The target is a bacterial protein containing a glycosyl hydrolase family 13 catalytic domain, and the sequence here may cover only part of it. Its binding site combines an exposed strand edge, a largely nonpolar helical surface and a proline-rich N-terminal loop.

Target sequence: MRRVPSPPSSTYRLQFHAGFTFEDARRLVQYLHDLGISHIYASPYLRARSGSMHGYDVADPSSLNPELGTEEDYDRLVDELRRHGMGQIVDIVPNHMGIGDPGNYRWRDVLENGPASIYARFFDINWRPMLSQPQDQLKLVVPTLGDQYGKVLESGELSIEYVAGAFSIAYYDHRFPVAPDTYPMVLEGVFARLEDELGHRQEQVQELASILTAIRHLPPREMLDADAMEERNREKEIAKRRIQALHELCAPFRSGLDVELGLMNGRKGEPSSFDRLDVLIEAQSYRLAFWRVAAEEINYRRFFDINELAAVRMEDPTVFNDTHRLLLRLVGEGKIQGLRIDHPDGLRDPAAYFHRLQDS

Starting minibinder, 75 residues: GDDDMEMMIFILIMDDDDPDEKPFYVIVEFGGEEYQYLAILRDNEVFLYNLDGKPEIERIVKAIKRVVWLLFGDS

Modelled complex:
Amino acid sequence: MRRVPSPPSSTYRLQFHAGFTFEDARRLVQYLHDLGISHIYASPYLRARSGSMHGYDVADPSSLNPELGTEEDYDRLVDELRRHGMGQIVDIVPNHMGIGDPGNYRWRDVLENGPASIYARFFDINWRPMLSQPQDQLKLVVPTLGDQYGKVLESGELSIEYVAGAFSIAYYDHRFPVAPDTYPMVLEGVFARLEDELGHRQEQVQELASILTAIRHLPPREMLDADAMEERNREKEIAKRRIQALHELCAPFRSGLDVELGLMNGRKGEPSSFDRLDVLIEAQSYRLAFWRVAAEEINYRRFFDINELAAVRMEDPTVFNDTHRLLLRLVGEGKIQGLRIDHPDGLRDPAAYFHRLQDS
Amino acid sequence: GDDDMEMMIFILIMDDDDPDEKPFYVIVEFGGEEYQYLAILRDNEVFLYNLDGKPEIERIVKAIKRVVWLLFGDS
């Protein structure tokens, strides 16, 4: 005898945020049951931008929002619903991601590696605008600057910094990753200082030489075949780990790096002191643009023209599988009983999905 | 025009032991109206059955089939 689930008899909306967590919801289940509620209707609870009060700016769909509690807290909520014969319906956001948050590591990788990023296919980026100049090809437009680039640079508002084996360009709270193949623009000066201080044969001088060799052998950002992209992705992360290990073990490396970063960051009032930083930034897979005038130049698809919400290419099976793996696991485990899809016809290419259906 | 009308799809995953078919109860909000369908995913194809007797709107039918296939179909 087949059992067909009844439609929800009544639902109660729960708006999750840091002030109303999975544990808070669990404490309410008995009360909602006594009111005759059959299902909670949850706002999105995958990892959103930090501090989000609504959850629709999903930064990482592969994890639950840590501001709502642990996975154990979530499972306790699910168990309480089950105990009362209740279910949950959850809002999902398939069409876009919040991109201004550190939790969106996919977007950070695209900034770092450009079209060679293994995550470039997740977003709808026009790397070769038809009417663009050659020097603007293969660059993602980043519309975050508060003034024209040259003014921002020469005012000292842009700086390079080192964190855990990697370099980033800092602009107030923004951090723009530096492409690993451009690390020699910093590390060659560090190498020269280290060699002068410790001698050519010293073990840590040899390690930095080897790191630089590995970096020079990275597949270039223009090489887009699958094997090259996978090799670049693997080897760039190995190089970062080796740099961090050297940073932890070698005081002369730390000191030389601090000096070189200081020199690159320039001195306000001396425009030419920013020339090295300018060359480094110009070598990246992104172009930093003044937000007020960037609208016509933005080359990634946005949700409702909101610069911080990038459209996601759900028609790509790799993109879909990666971004829905957690959700579909929760459905398969019986933890989610219904889904509400916001703007389901906002997908970029519905015809491509119909063609993928194989037949009709 | 009508292309700007907002659509919202609600899908209830139905508990069914049939290995050949996956049934879904679907409610669509579109144009201030509510439309109800049974969607059945079989052989990686979505079949729809109108549950409320309202006229079928092609945009709704296409959207349901796309969403059910995207979320629950084999790729």
């Amino acid at each position: 005898m087949r059992r067909v689930p009844s439609p929800p008899s009544s639902t109660y909306r729960l708006q999750f945020h840091a002030g109303f967590t999975f544990e808070d919801a669990r404490r309410l289940v008995q009360y909602l049951h006594d009111l005759g509620i059959s299902h909670i209707y949850a706002s999105p609870y995958l990892r959103a931008r930090s501090g989000s009060m609504h959850g629709y700016d999903v930064a990482d769909p592969s994890s639950l929002n840590p501001e709502l509690g642990t996975e154990e807290d979530y499972d306790r909520l699910v168990d309480e619903l089950r105990r009362h014969g209740m279910g949950q319906i959850v809002d999902i956001v398939p069409n876009h991601m919040g991109i201004g948050d550190p939790g969106n590591y996919r977007w950070r990788d695209v900034l770092e590696n450009g079209p060679a990023s293994i995550y470039a296919r997740f977003f709808d980026i026009n790397w070769r605008p038809m009417l663009s100049q050659p020097q603007d090809q293969l660059k993602l437009v980043v519309p975050t600057l508060g003034d024209q680039y040259g003014k921002v640079l020469e005012s000292g508002e842009l700086s390079i910094e080192y964190v855990a084996g990697a370099f980033s360009i800092a602009y107030y709270d923004h951090r723009f990753p530096v492409a690993p193949d451009t690390y020699p623009m910093v590390l060659e000066g560090v190498f020269a200082r280290l060699e002068d201080e410790l001698g050519h044969r010293q073990e840590q001088v040899q390690e930095l030489a080897s790191i630089l060799t590995a970096i020079r052998h990275l597949p270039p950002r223009e090489m887009l075949d699958a094997d090259a992209m996978e090799e670049r992705n693997r080897e760039k992360e190995i190089a970062k780990r080796r740099i961090q290990a050297l940073h932890e073990l070698c005081a002369p490396f730390r000191s030389g790096l601090d000096v070189e970063l200081g020199l690159m960051n320039g001195r306000k009032g001396e425009p030419s002191s920013f020339d090295r930083l300018d060359v480094l930034i110009e070598a990246q897979s992104y172009r930093l643009a003044f937000w007020r005038v960037a609208a016509e130049e933005i080359n990634y698809r946005r949700f409702f023209d909101i610069n911080e919400l990038a459209a996601v290419r759900m028609e790509d099976p790799t993109v879909f599988n990666d971004t829905h793996r957690l959700l579909l696991r929760l459905v398969g485990e019986g933890k989610i009983q219904g889904l509400r899809i916001d703007h389901p016809d906002g997908l970029r290419d519905p015809a491509a999905y119909f063609h993928r259906l194989q037949d009709s | 025009g009508d292309d700007d009308m907002e659509m919202m799809i609600f899908i209830l995953i139905m508990d069914d032991d049939d290995p050949d078919e996956k049934p879904f109860y679907v409610i669509v909000e579109f144009g201030g109206e509510e439309y109800q369908y049974l969607a059945i995913l079989r052989d990686n194809e979505v079949f729809l059955y109108n549950l409320d007797g309202k006229p079928e709107i092609e945009r709704i039918v296409k959207a349901i089939k796309r969403v059910v296939w995207l979320l629950f179909g084999d790729s």

Every structure and effect described here is computed rather than measured. In the starting design, the binder's first strand pairs with the target's backbone at Gln337, Leu339 and Ile341, while its helix lies against target Phe320. Each variant is made from the best design so far and compared with it.

Met8→Thr edits a first-strand residue that rests on target Arg340 and Asp342. This variant is predicted to bind better, and the edit is kept. Threonine stays against Arg340 and adds a hydrogen bond to Asp342. Its small hydroxyl side chain probably suits this charged patch, though the binder also shifts, bringing its Tyr25 onto target Pro5.

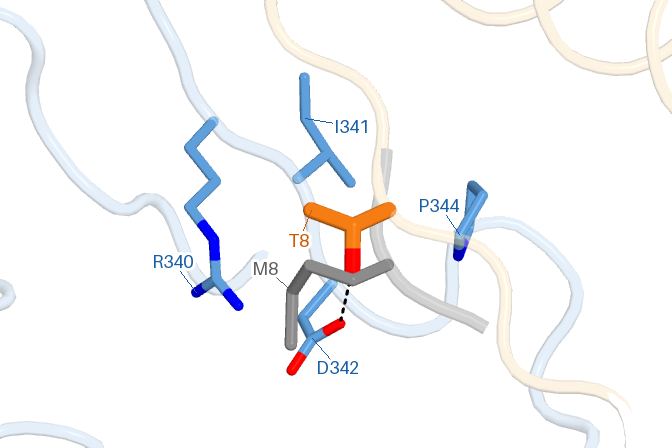
Met8→Thr, with the old side chain in gray, the new one in orange and target Arg340, Ile341, Asp342 and Pro344 in blue. In every panel, a dashed line is a polar contact in that particular model; the description keeps to bonds found in a majority of the models.

Ser75→His changes the binder's last residue, which only grazes target Asn321. The modeled outcome is a more stable complex, so the edit carries forward. Histidine hydrogen-bonds to Asn321 and lies against target Pro317 and Phe320, suggesting that its ring bridges a gap too wide for serine.

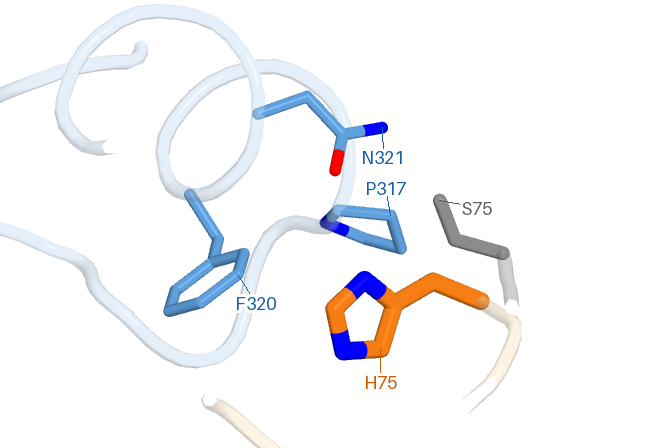
Ser75→His beside target Pro317, Phe320 and Asn321.

Thr8→Val + Phe72→Leu replaces the hydrogen-bond partner of target Asp342 and a helix residue that brushes target Leu328, Val331 and Leu339. As modeled, the pair appears to impair binding, and it is dropped. Val8 touches only Arg340, and Leu72 just reaches Leu339. Binder Ile11 and Leu71 gain contacts, but His75 leaves target Pro317 and Phe320. The missing hydroxyl is a plausible cause, although neither edit is tested alone.

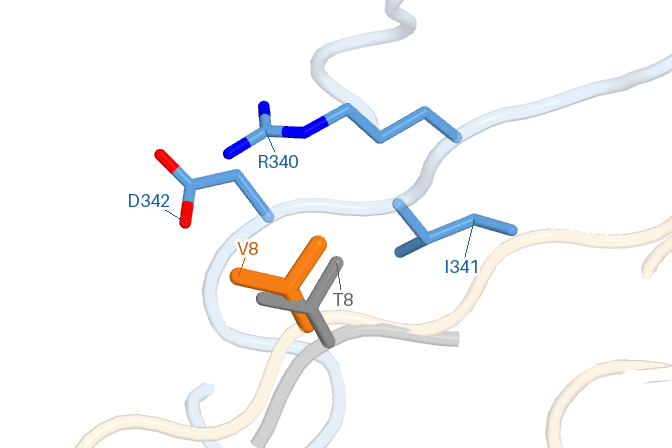
Thr8→Val beside target Arg340, Ile341 and Asp342.

Ile9→Leu + Asp16→Ser alters a strand residue that pairs with target Ile341 and touches Pro344, plus a loop residue that now has no stable target contact. In this variant the predicted interaction is strengthened, and both edits stay. Leu9 makes the same contacts as isoleucine, and Ser16 stays free of the target. Binder Arg59 is no longer near the like-charged target Arg348, which may help, but the edited residues' own contacts do not explain the gain.

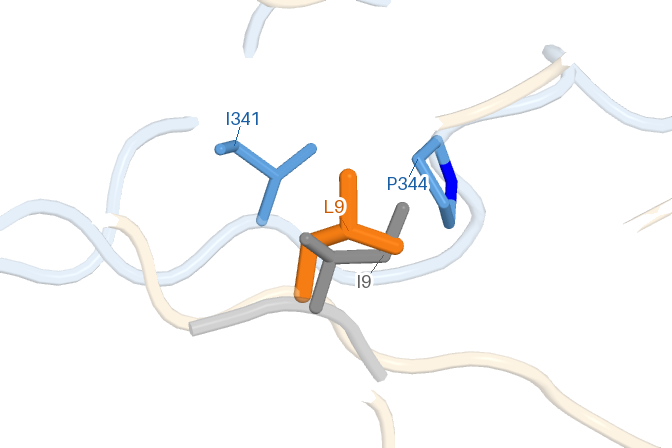
Ile9→Leu beside target Ile341 and Pro344.

Thr8→Glu puts an acid where threonine touches target Arg340 and bonds to Asp342. Calculations indicate that it disfavors complex formation, so threonine remains. Glutamate forms a salt bridge with Arg340, but the Asp342 bond disappears and binder Glu6 loses target His343. The new charge pair probably cannot repay those losses, especially with another carboxylate nearby.

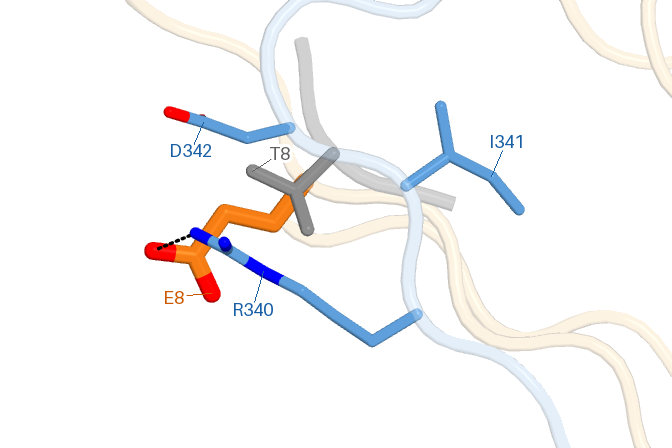
Thr8→Glu beside target Arg340, Ile341 and Asp342.

Tyr25→Met changes a second-strand residue lying on target Pro5 and Pro7. The variant is expected to bind about equally and is not adopted. Methionine touches both prolines, and binder Ile27 also reaches Pro7. A flexible nonpolar chain apparently covers this surface as well as a ring does.

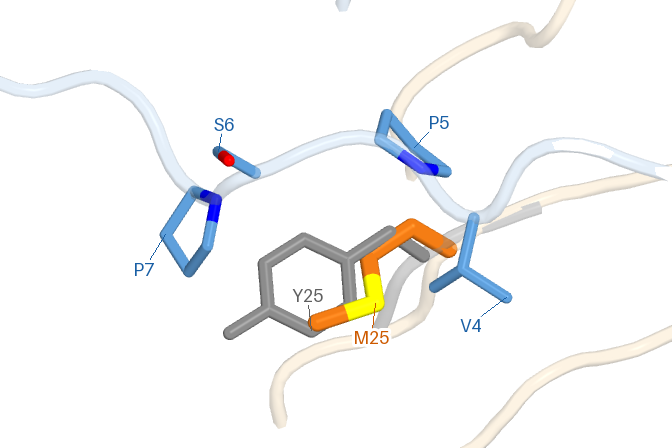
Tyr25→Met beside target Val4, Pro5, Ser6 and Pro7.

Asp4→Tyr edits an N-terminal loop residue with no lasting target contact. The computed outcome is essentially unchanged stability, and aspartate stays. Tyrosine finds no steady partner either, which likely explains why such different chemistry matters so little.

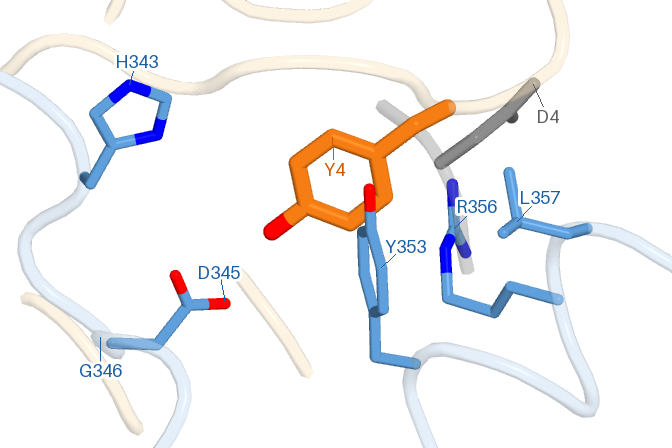
Asp4→Tyr with target His343, Asp345, Tyr353 and Arg356.

Ile13→Trp + Leu70→Val enlarges a strand residue that touches target Val331 and pairs with Gln337, and shrinks a helix residue on target Phe320. In the model, the combination appears to weaken binding, and it is set aside. Tryptophan keeps the old contacts, spreads over target Ile336, Gly338 and Leu339, and hydrogen-bonds to the Ile336 backbone. Val70 still touches Phe320. The contacts do not explain the loss; crowding by tryptophan or looser packing by valine could contribute.

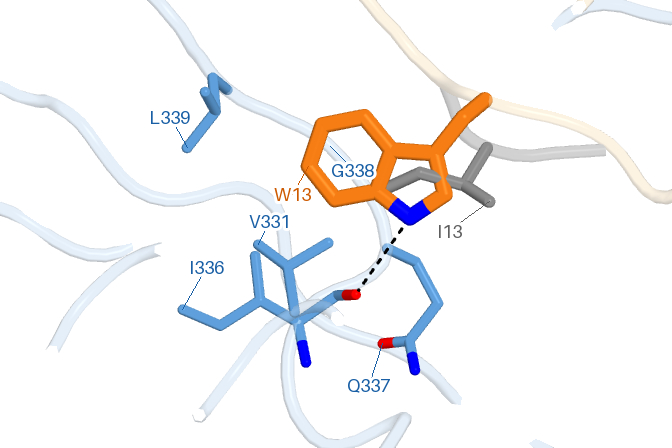
Ile13→Trp beside target Val331, Ile336, Gln337, Gly338 and Leu339.

Pro23→Glu + Val67→Met changes a second-strand residue without steady target contact and a helix residue touching target Pro344. The modeled interaction is stronger in this variant, and both edits carry forward. Glu23 gains no partner, whereas Met67 keeps Pro344 and reaches target Met314, Phe320 and Ile341. Binder Trp69 also settles on target Pro317, although Arg59 again approaches target Arg348. Methionine plausibly fills a nonpolar hollow, but its effect is not separated from that of Glu23.

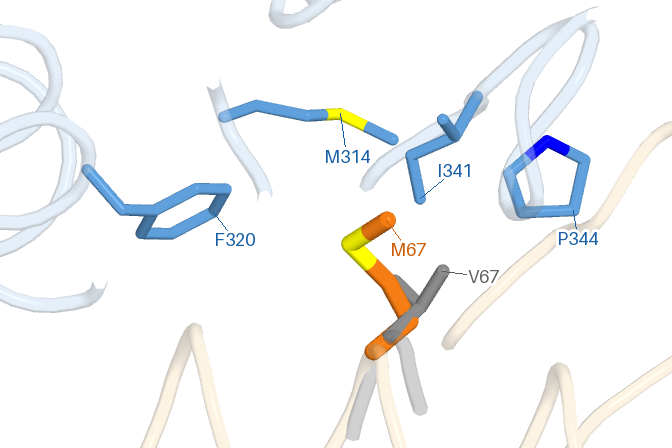
Val67→Met among target Met314, Phe320, Ile341 and Pro344.

Asp17→Tyr + Leu70→His replaces a loop residue with no regular target partner and the leucine on target Phe320. Calculations indicate that the pair strongly disfavors the complex, so neither edit is kept. Tyr17 stays unengaged and His70 still meets Phe320, but binder Trp69 and Phe72 lose target Pro317 and Leu328, respectively. A polar ring on this oily surface may unsettle the helix, though the loop edit could share the blame.

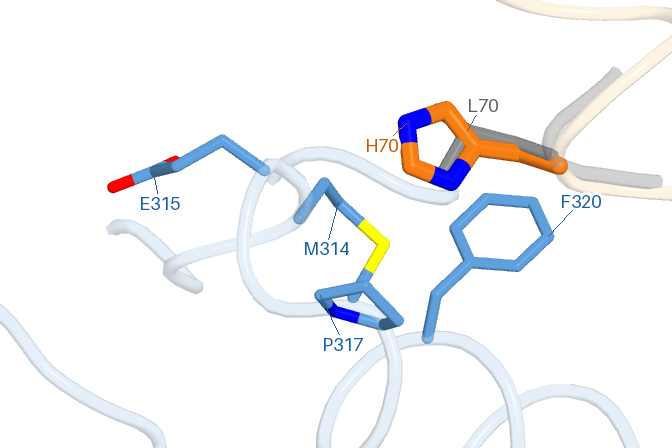
Leu70→His beside target Met314, Glu315, Pro317 and Phe320.

Arg66→Lys edits a helix residue that lies against target Glu315 and hydrogen-bonds to the Pro344 backbone. The variant is predicted to bind about as well, and arginine is retained. Lysine only skims Pro344, and binder Phe72 loses target Leu328. Arginine's particular contacts thus seem dispensable, at least while the positive charge remains.

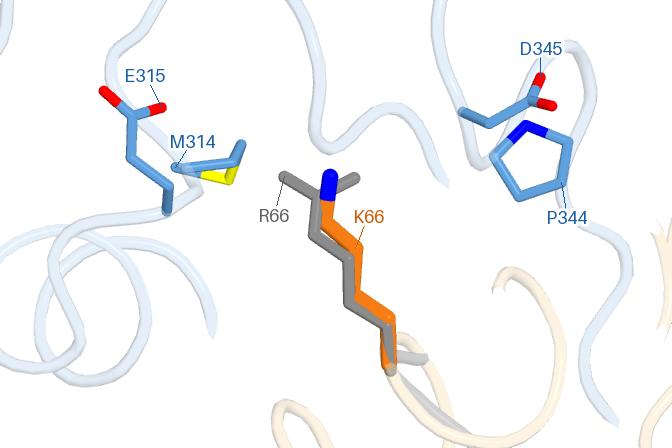
Arg66→Lys beside target Met314, Glu315, Pro344 and Asp345.

Leu12→Glu + Arg66→Lys combines that same helix edit with a change to the strand residue resting on target Pro8 and Ile89. The predicted outcome is a less stable complex, and the pair is discarded. Glu12 loses Ile89 and makes only glancing contacts with the target's N-terminal loop, Gln337 and Gly338. Lys66 again sits loosely, while binder Leu51 gains target Pro5. Since the lysine edit alone is about neutral, the likely cause is a charge replacing leucine's nonpolar packing.

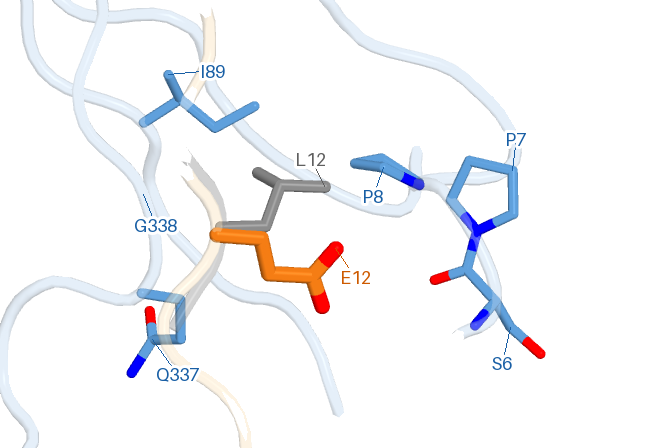
Leu12→Glu beside target Pro7, Pro8, Ile89 and Gln337.

Ile13→Glu changes the residue that touches target Val331 and pairs with the Gln337 backbone. Modeled binding appears severely impaired, so isoleucine stays. Glutamate hardly reaches either residue, and the backbone hydrogen bond is gone. Binder Leu12 and Phe72 also lose target Ile89 and Leu328, respectively. A charge beside Val331 probably loosens this end of the paired strand.

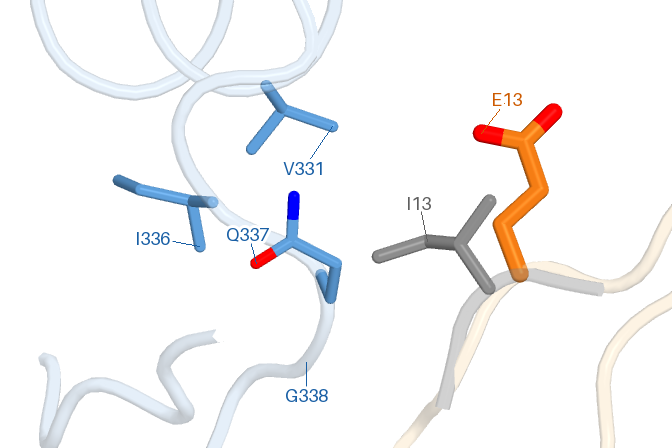
Ile13→Glu beside target Val331, Ile336, Gln337 and Gly338.

Ile13→Tyr + Arg66→Ala replaces the same isoleucine and the arginine that engages target Glu315 and Pro344. In this variant the computed interaction is greatly weakened, and both edits are rejected. Tyr13 keeps the backbone bond to target Gln337 but not the packing against Val331, and Ala66 has no steady contact. A poorly fitting ring, the loss of a long cationic side chain, or both may be responsible.

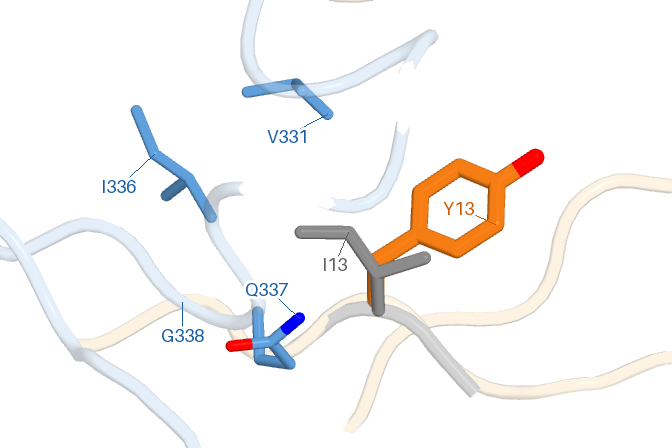
Ile13→Tyr beside target Val331, Ile336, Gln337 and Gly338.

Leu70→Phe puts an aromatic ring where leucine meets target Phe320. Calculations indicate that complex formation is less favorable, and leucine is kept. Phe70 lies on target Leu347 instead. Binder Met67 and Leu71 also lose Phe320, and Trp69 loses target Pro317, although Leu71 gains target Ile92 and binder His75 gains Phe320. The ring seems too bulky to preserve the helix's seating.

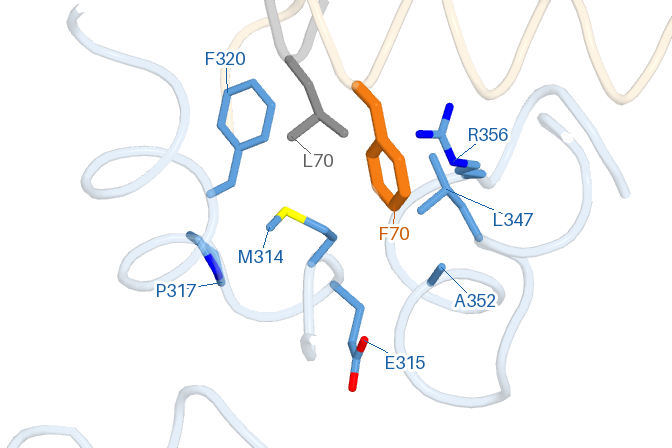
Leu70→Phe beside target Met314, Pro317, Phe320 and Leu347.

The best design overall carries Met8→Thr + Ile9→Leu + Asp16→Ser + Pro23→Glu + Val67→Met + Ser75→His. It is predicted to bind far better than the starting design, and its interface is modeled with confidence.

Final sequence: GDDDMEMTLFILIMDSDDPDEKEFYVIVEFGGEEYQYLAILRDNEVFLYNLDGKPEIERIVKAIKRMVWLLFGDH

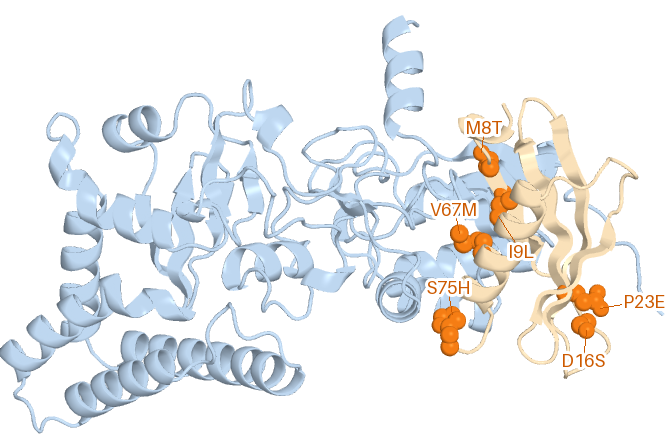
The final complex, with the target in pale blue, the binder in pale orange and side chains that differ from the start as orange spheres.

The predictions favor a binder whose strand pairs through positions 9, 11 and 13 with target Ile341, Leu339 and Gln337. Along that strand, they prefer a small hydroxyl side chain at 8 for target Asp342, leucine at 12 for Pro8 and Ile89, and isoleucine at 13 for Val331. On the binder's helix, the favored designs surround target Phe320 with nonpolar, nonaromatic side chains at 67, 70 and 71, and a terminal histidine at 75 bonds to target Asn321. Binder positions 4, 25 and 66 tolerate the single edits tried. The predictions argue against glutamate at 8, 12 or 13 and phenylalanine at 70. Aromatic rings at 13, valine at 8, alanine at 66, and valine or histidine at 70 also warrant caution, though each appears only alongside another edit.